# Designing a minibinder for a HesB-like protein

The target is a HesB-like protein from Bacilli.

Target sequence: MKFSVTSEAAQWFIKELDLKPGGAVKIFTKIYGGIPTVYPSFFLGIAPGNKDDESTAKTVVDDITFYIESGNEWIVDNHDLTVEYNGQDVDYRFSD

Starting binder: PRRLTREDLEELKEAFREVVRQGPKSSNEQIAKTFYKNVQEEFDLDDEEIEEILDFQARVINQ

Every complex here is a computed model, and every binding outcome is a prediction rather than a measurement.

## The binder's N-terminus and second helix

What does the binder substitution R3K do to predicted binding?

Essentially nothing, so the starting design remains the parent, the best design so far. One positive side chain replaces another in the N-terminal loop, and neither version has a reliable placement on the target.

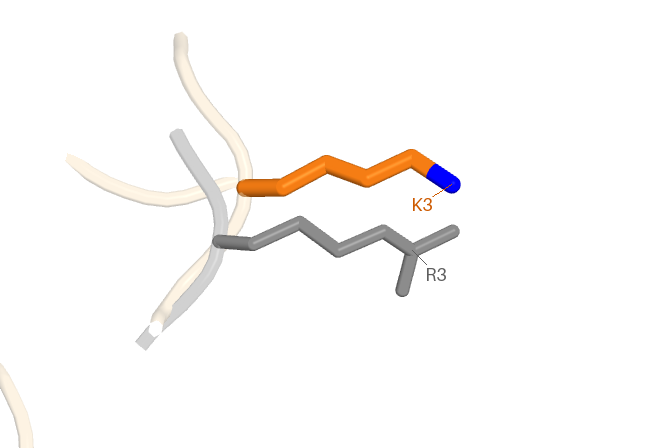
R3K, with the old side chain gray and the new one orange; target residues, blue in close-ups, are too distant to appear. Each close-up shows one of several predicted models, with close polar atoms joined by dashes; only those that persist from model to model count as bonds in the text.

Would R2H with E42M be expected to compromise the binder's hold?

Unlikely; the predicted hold is about the same, and the parent stays. Trading two charged residues for largely neutral ones, in the N-terminal loop and helix 2, leaves the binding mode unresolved.

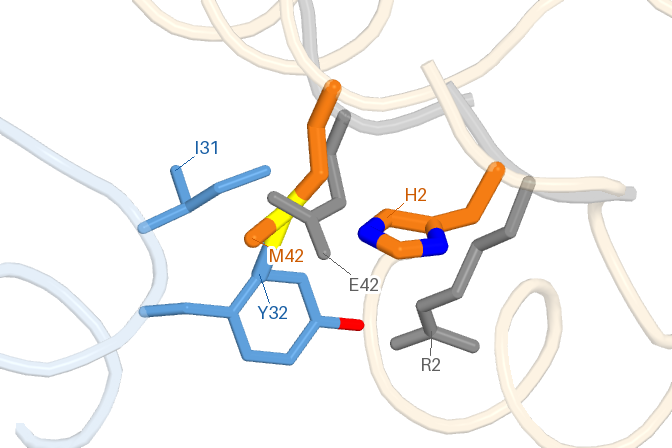
E42M and R2H, with target I31 and Y32.

## The first helix and the loop after it

Is the A15K variant predicted to be at least as good as the parent?

Yes, it surpasses the parent and takes its place. The binder now has a defined position, with K15 in helix 1 resting against target I31. Lysine's long hydrocarbon stem plausibly reaches a nonpolar surface that alanine cannot, while its charged tip can stay in water.

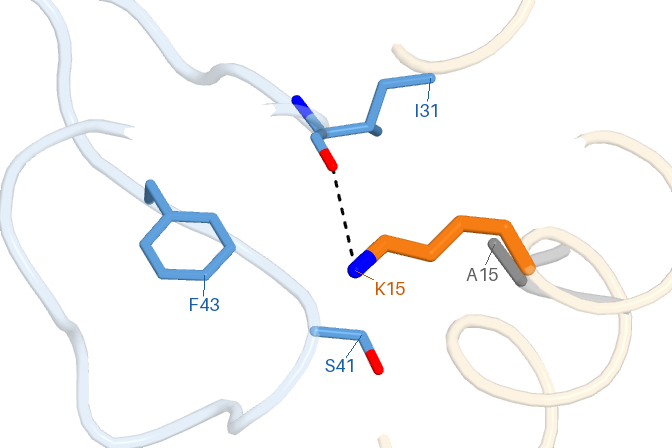
A15K in superimposed designs, with target I31, S41 and F43.

How do K15A and G23V together affect modeled binding?

It weakens, and the parent is kept. Binder K15 lay against target I31, and loop residue G23 grazed target Y39; the variant has no dependable placement. Undoing the previous gain is probably explanation enough, though valine may also restrict the loop.

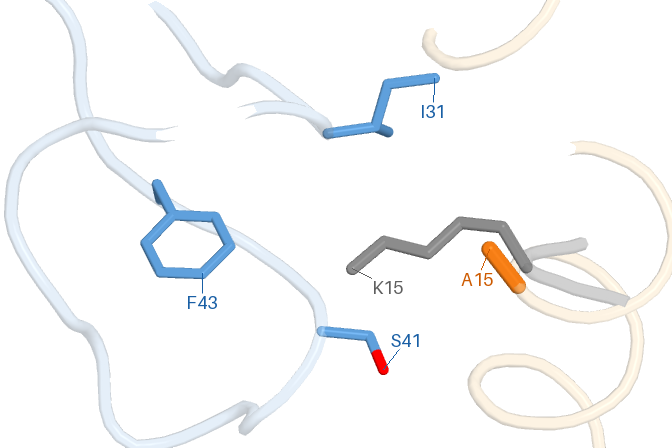
K15A in superimposed designs, with target I31, S41 and F43.

Are V19G and E42Q likely to loosen the predicted hold?

No, it probably stays about the same, and the parent is unchanged. Binder V19 packed against target F42, whereas glycine only brushes target S41 and F42. Binder Q42 meets target Y32 as the glutamate did. Neither the valine side chain nor that negative charge seems essential here.

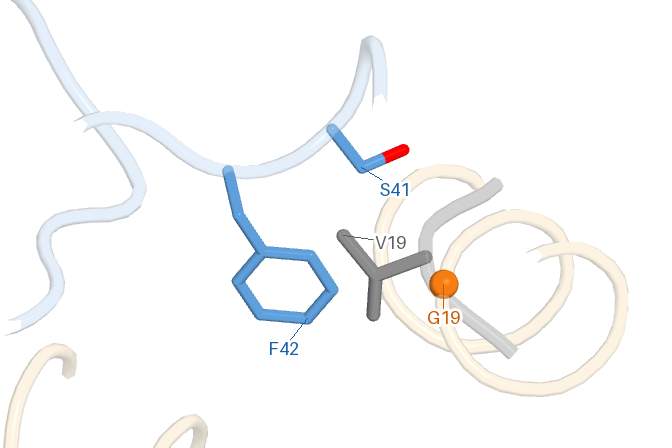
V19G, with target S41 and F42.

Does P24R meet the parent's standard of predicted binding?

No, it falls short and is dropped. Binder P24, in the loop after helix 1, sat against target Y39, and with arginine the complex becomes uncertain. Proline rings often stack well on aromatic rings, a compact fit that a long, flexible cation may not reproduce here.

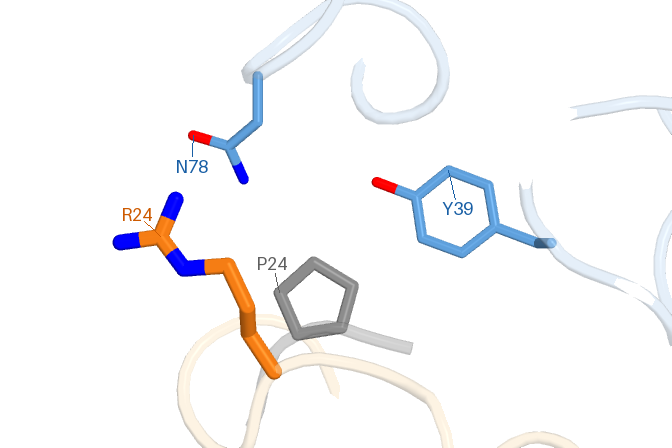
P24R in superimposed designs, with target Y39 and N78.

What is the predicted consequence of combining K15L and V19P?

Binding is computed to be far weaker, so the parent stays. These helix 1 positions touched target I31 and F42, respectively, and the variant has no clear docking arrangement. Proline breaks a helix's backbone hydrogen bonding and leucine lacks lysine's reach and charge, so either could contribute.

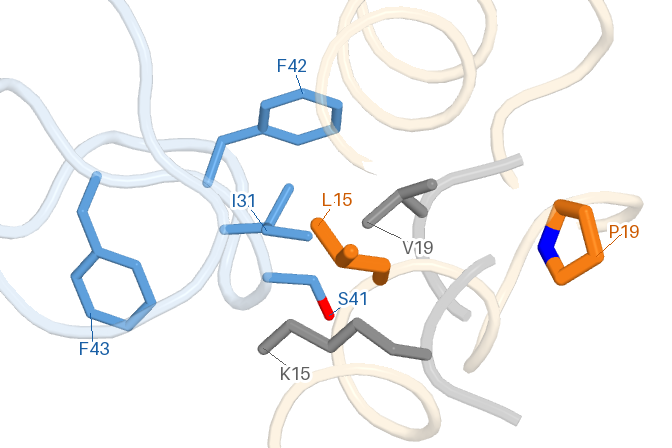
V19P and K15L in superimposed designs, with target I31, S41, F42 and F43.

Would E18D, Q22Y, P24D and Q30L together compromise the modeled hold?

Probably not; it is about the same, and the parent is retained. Binder Y22 trades glutamine's hydrogen bonds to target S41 for one to target H79, and lies against target V38, Y39 and P40. Binder D18 meets target P40, while binder D24 leaves target Y39 and skims N78. In helix 2, L30 shifts from target G71 to W74.

Elsewhere, binder V19, S27 and T34 gain contacts with target Y39, D77 and F42, respectively, while binder K15 loses target I31 and binder I31 loses target F42. Gains and losses appear to cancel, and in this company P24 is replaceable.

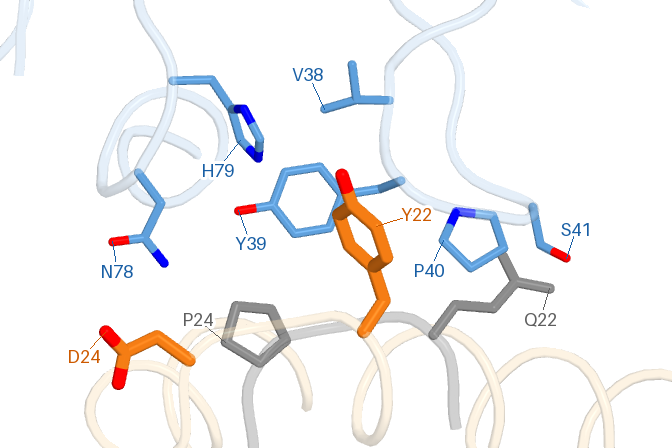
Q22Y and P24D, with target V38, Y39, P40, S41, N78 and H79.

## The helix faces near target I31 and F42

Does F35L at least equal the parent in predicted binding?

No, it does worse and is set aside. Binder F35 in helix 2 pressed against target I31, and the leucine variant cannot be placed with confidence. Leucine is also hydrophobic, which suggests that the ring's size or flat shape matters.

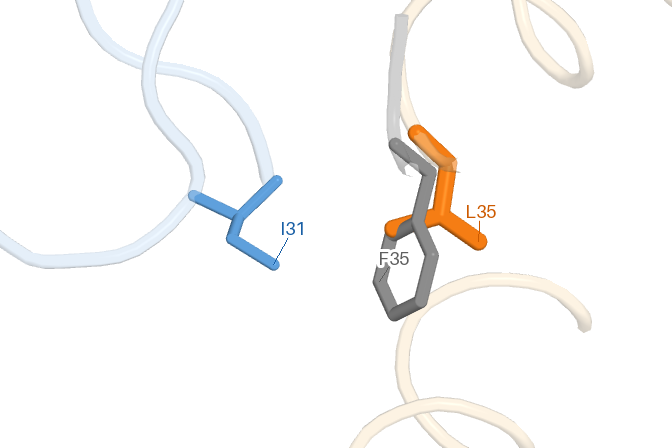
F35L, with target I31.

What happens to computed binding with V19N, Q30H, N38E and E42Y?

It becomes weaker, and none is kept. In the parent, binder V19, Q30 and E42 touch target F42, G71 and Y32, respectively. Binder N38 hydrogen-bonds to the backbone of target T29 and lies against target K30 and I31. The variant has no settled position. Burying a charge at 38 could be costly, but this trial cannot single out a cause.

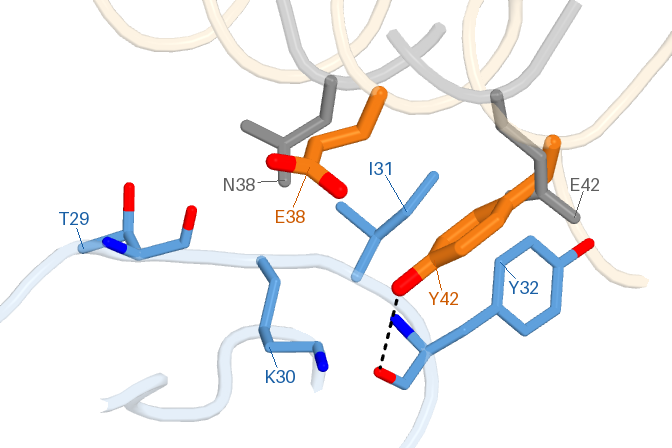
N38E and E42Y, with target T29, K30, I31 and Y32.

Should V19Y with I31E be expected to undermine the hold?

Yes, the predicted hold is far weaker, and the parent stands. Binder V19 and I31 both leaned on target F42, with the isoleucine also meeting target W74; no trustworthy arrangement remains. A carboxylate probably suits this aromatic patch poorly, and tyrosine may crowd it.

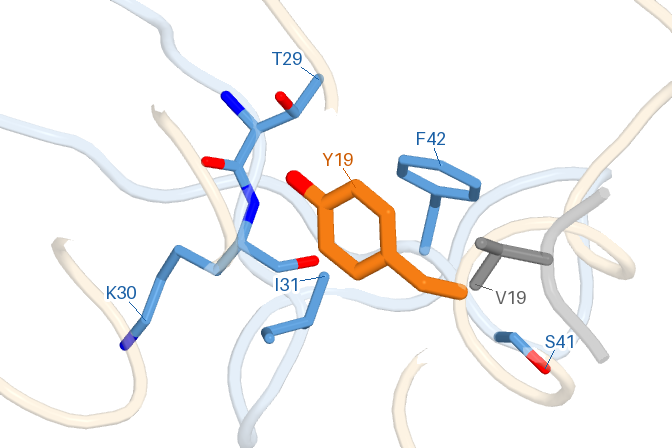
V19Y in superimposed designs, with target T29, K30, I31, S41 and F42.

With the parent's predicted binding as the bar, does K15T clear it?

No, it falls short, so lysine stays. The model no longer locates the binder reliably. Threonine may be too short to reach target I31 as lysine does, and its branching near the backbone is less favorable in a helix.

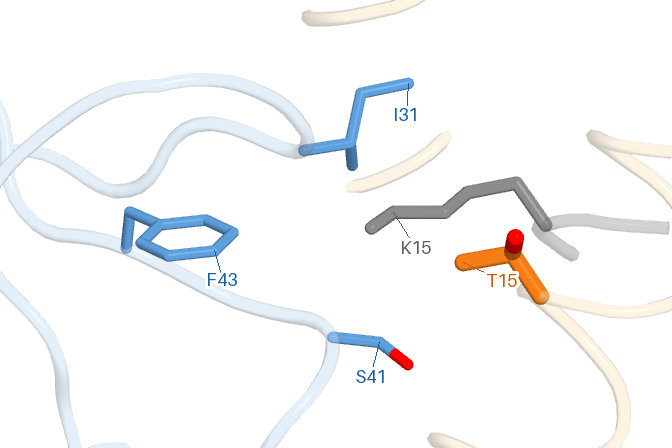
K15T, with target I31, S41 and F43.

What effect does F35W have on modeled binding?

It weakens, and phenylalanine is retained. The packing against target I31 gives way to an ill-defined complex. Since smaller leucine and larger tryptophan both lose, this site seems to select for fit as well as hydrophobicity.

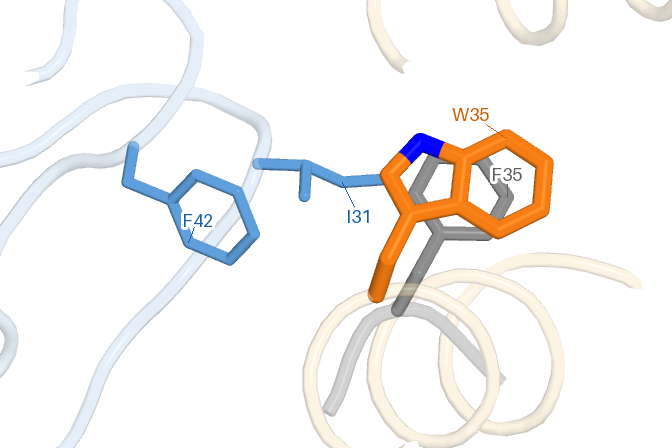
F35W, with target I31 and F42.

Is K15W likely to compromise the predicted grip?

Yes, it probably does, and the parent stays. With tryptophan replacing the lysine that met target I31, the binder's position is again uncertain. Bulk alone apparently cannot stand in for a slender, flexible chain with a charged tip.

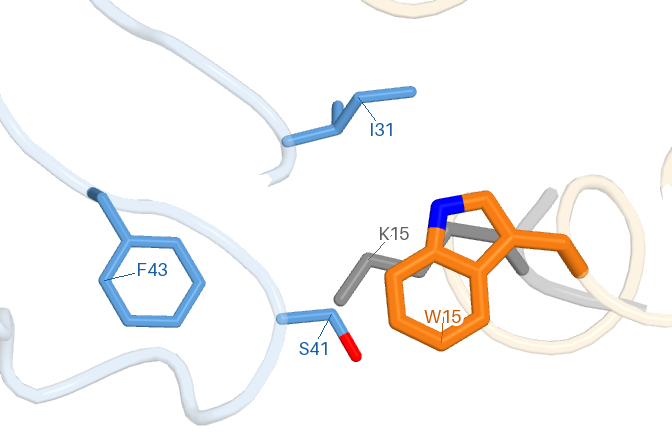
K15W, with target I31, S41 and F43.

## Around target P40, F42 and W74

Is a variant with E18L, S26E, Q30K and N38L predicted to do at least as well as the parent?

Yes, it does better and becomes the parent. Binder L38 gives up asparagine's hydrogen bond but nestles against target T29, K30, I31 and F42. Binder T34 and F35 also reach target F42. Binder K15 exchanges its packing on target I31 for a hydrogen bond from its own backbone to target S41, while binder Q22 loses its bonds to that serine.

Binder L18 only grazes target P40 and S41, binder K30 leaves target G71 to brush W74, and binder E26 has no lasting contact. Better hydrophobic enclosure of target F42 is a plausible explanation, although no substitution is tested alone.

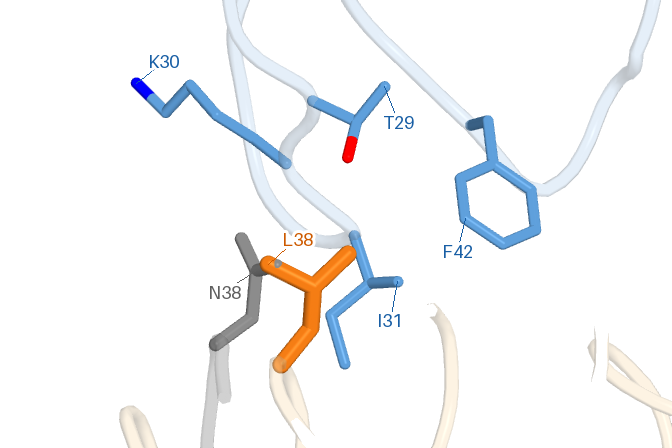
N38L, with target T29, K30, I31 and F42.

How does predicted binding respond to R21E, Q22S and S27G?

It strengthens, and all three are carried forward. In helix 1, position 21 has no steady contact either way, and S22 keeps glutamine's contact with target P40. In helix 2, G27 gives up a faint touch on target D77. Binder V19 now also meets target P40, perhaps because the smaller residue at 22 lets the helix settle closer.

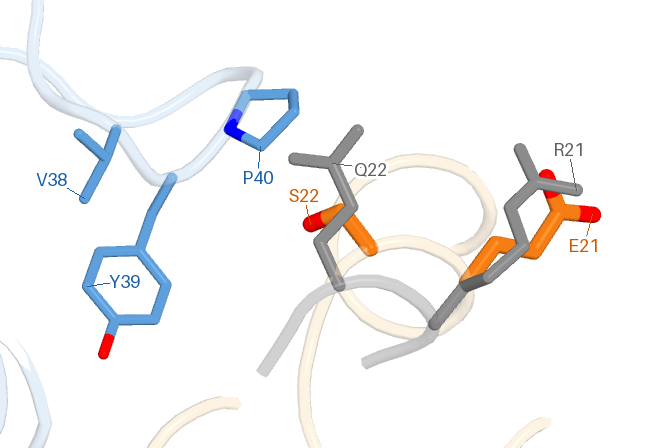
Q22S and R21E, with target V38, Y39 and P40.

Would L18F, F35Y and L38Q put the modeled hold at risk?

Yes, it comes out far weaker, and the parent is kept. Binder L18 now rests on target P40 in the parent, while binder F35 and L38 both cover target I31 and F42. The variant lacks a convincing placement. Adding a hydroxyl and an amide to that nonpolar cluster may be costly, and the larger ring at 18 could contribute.

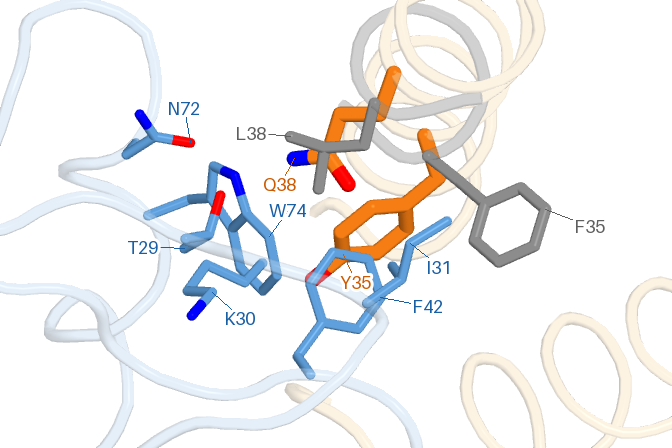
F35Y and L38Q in superimposed designs, with target T29, K30, I31, F42, N72 and W74.

Does the combination of K15R, K30L, I31V and V39A measure up to the parent's predicted binding?

No, it falls far short and is discarded. In the parent, binder K15 hydrogen-bonds to the backbone of target I31 and contacts target Y32 and S41. Binder K30 lies on target W74 and forms a salt bridge with target D77. Binder I31 meets target F42 and W74, and binder V39 skims target I31.

The variant's binding mode is unresolved. Leucine cannot form the salt bridge, arginine changes the hydrogen-bond geometry, and valine and alanine offer less packing surface, so the loss may have several sources.

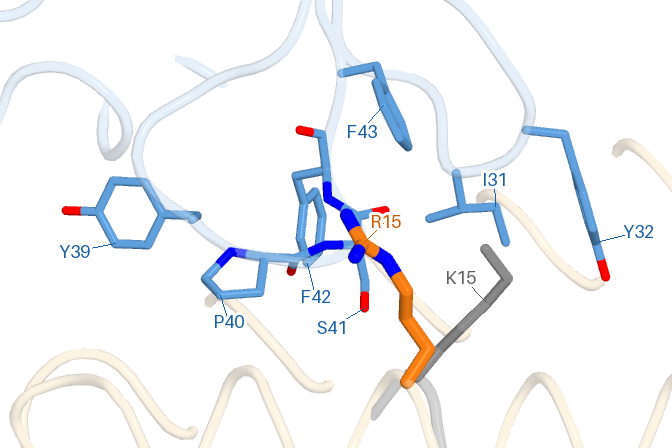
K15R in superimposed designs, with target residues including I31, Y32, S41 and F42.

## Beyond the second helix

What do D46T and A58Y mean for predicted binding?

It becomes stronger, and both are kept. Neither loop position 46 nor position 58 in helix 3 has a steady target contact before or after, so the contacts do not explain the gain.

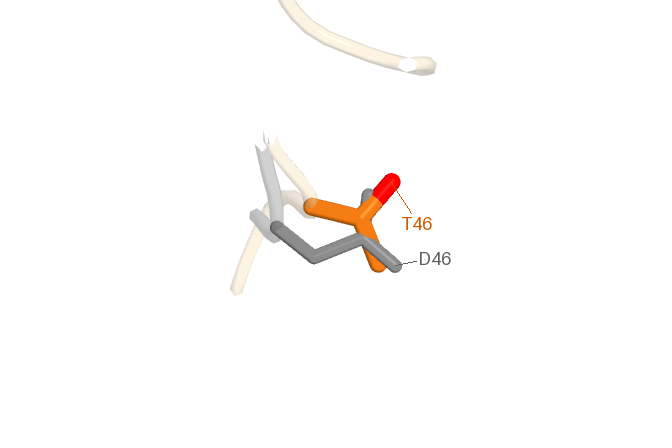
D46T, with no target residue near enough to draw.

## The interface as a whole

The best design carries A15K, E18L, R21E, Q22S, S26E, S27G, Q30K, N38L, D46T and A58Y. It has a confidently modeled interface and is predicted to bind far better than the start.

Final binder: PRRLTREDLEELKEKFRLVVESGPKEGNEKIAKTFYKLVQEEFDLTDEEIEEILDFQYRVINQ

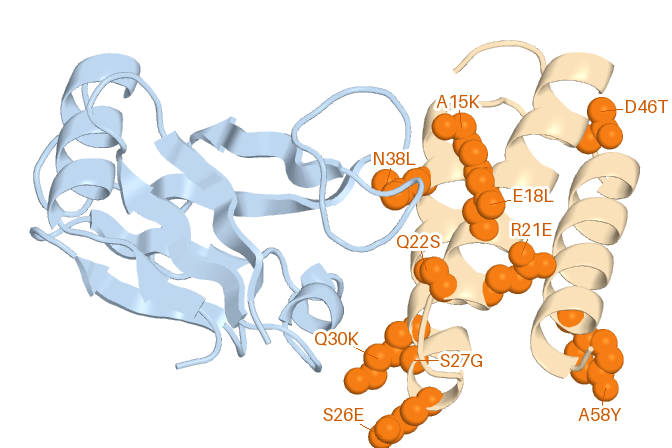
The final complex, with the target pale blue, the binder pale orange and side chains that differ from the start as orange spheres.

The predictions favor a binder whose first two helices cover target I31, Y32, F42 and W74. The clearest preferences, supported by single substitutions, are for lysine at binder position 15, over alanine, threonine or tryptophan, and phenylalanine at 35, over leucine or tryptophan.

Combined substitutions suggest, less firmly, keeping aliphatic side chains at binder I31 and L38 around target F42, a small residue at 22 beside target P40, and lysine at 30 to pair with target W74 and D77. Other roles rest on modeled contacts alone: binder T34 packs against target F42 and hydrogen-bonds to target W74, while binder L12 and F43 supply nonpolar surface for target Y32. Binder V19 and E42 also touch the target, though an earlier parent tolerates glycine and glutamine there.

The predictions argue against resizing binder F35, replacing binder K15 or putting arginine at 24. With less certainty, they also discourage proline or a bulky ring at 19, and new charged or polar groups in the hydrophobic cluster at binder positions 31, 35 and 38.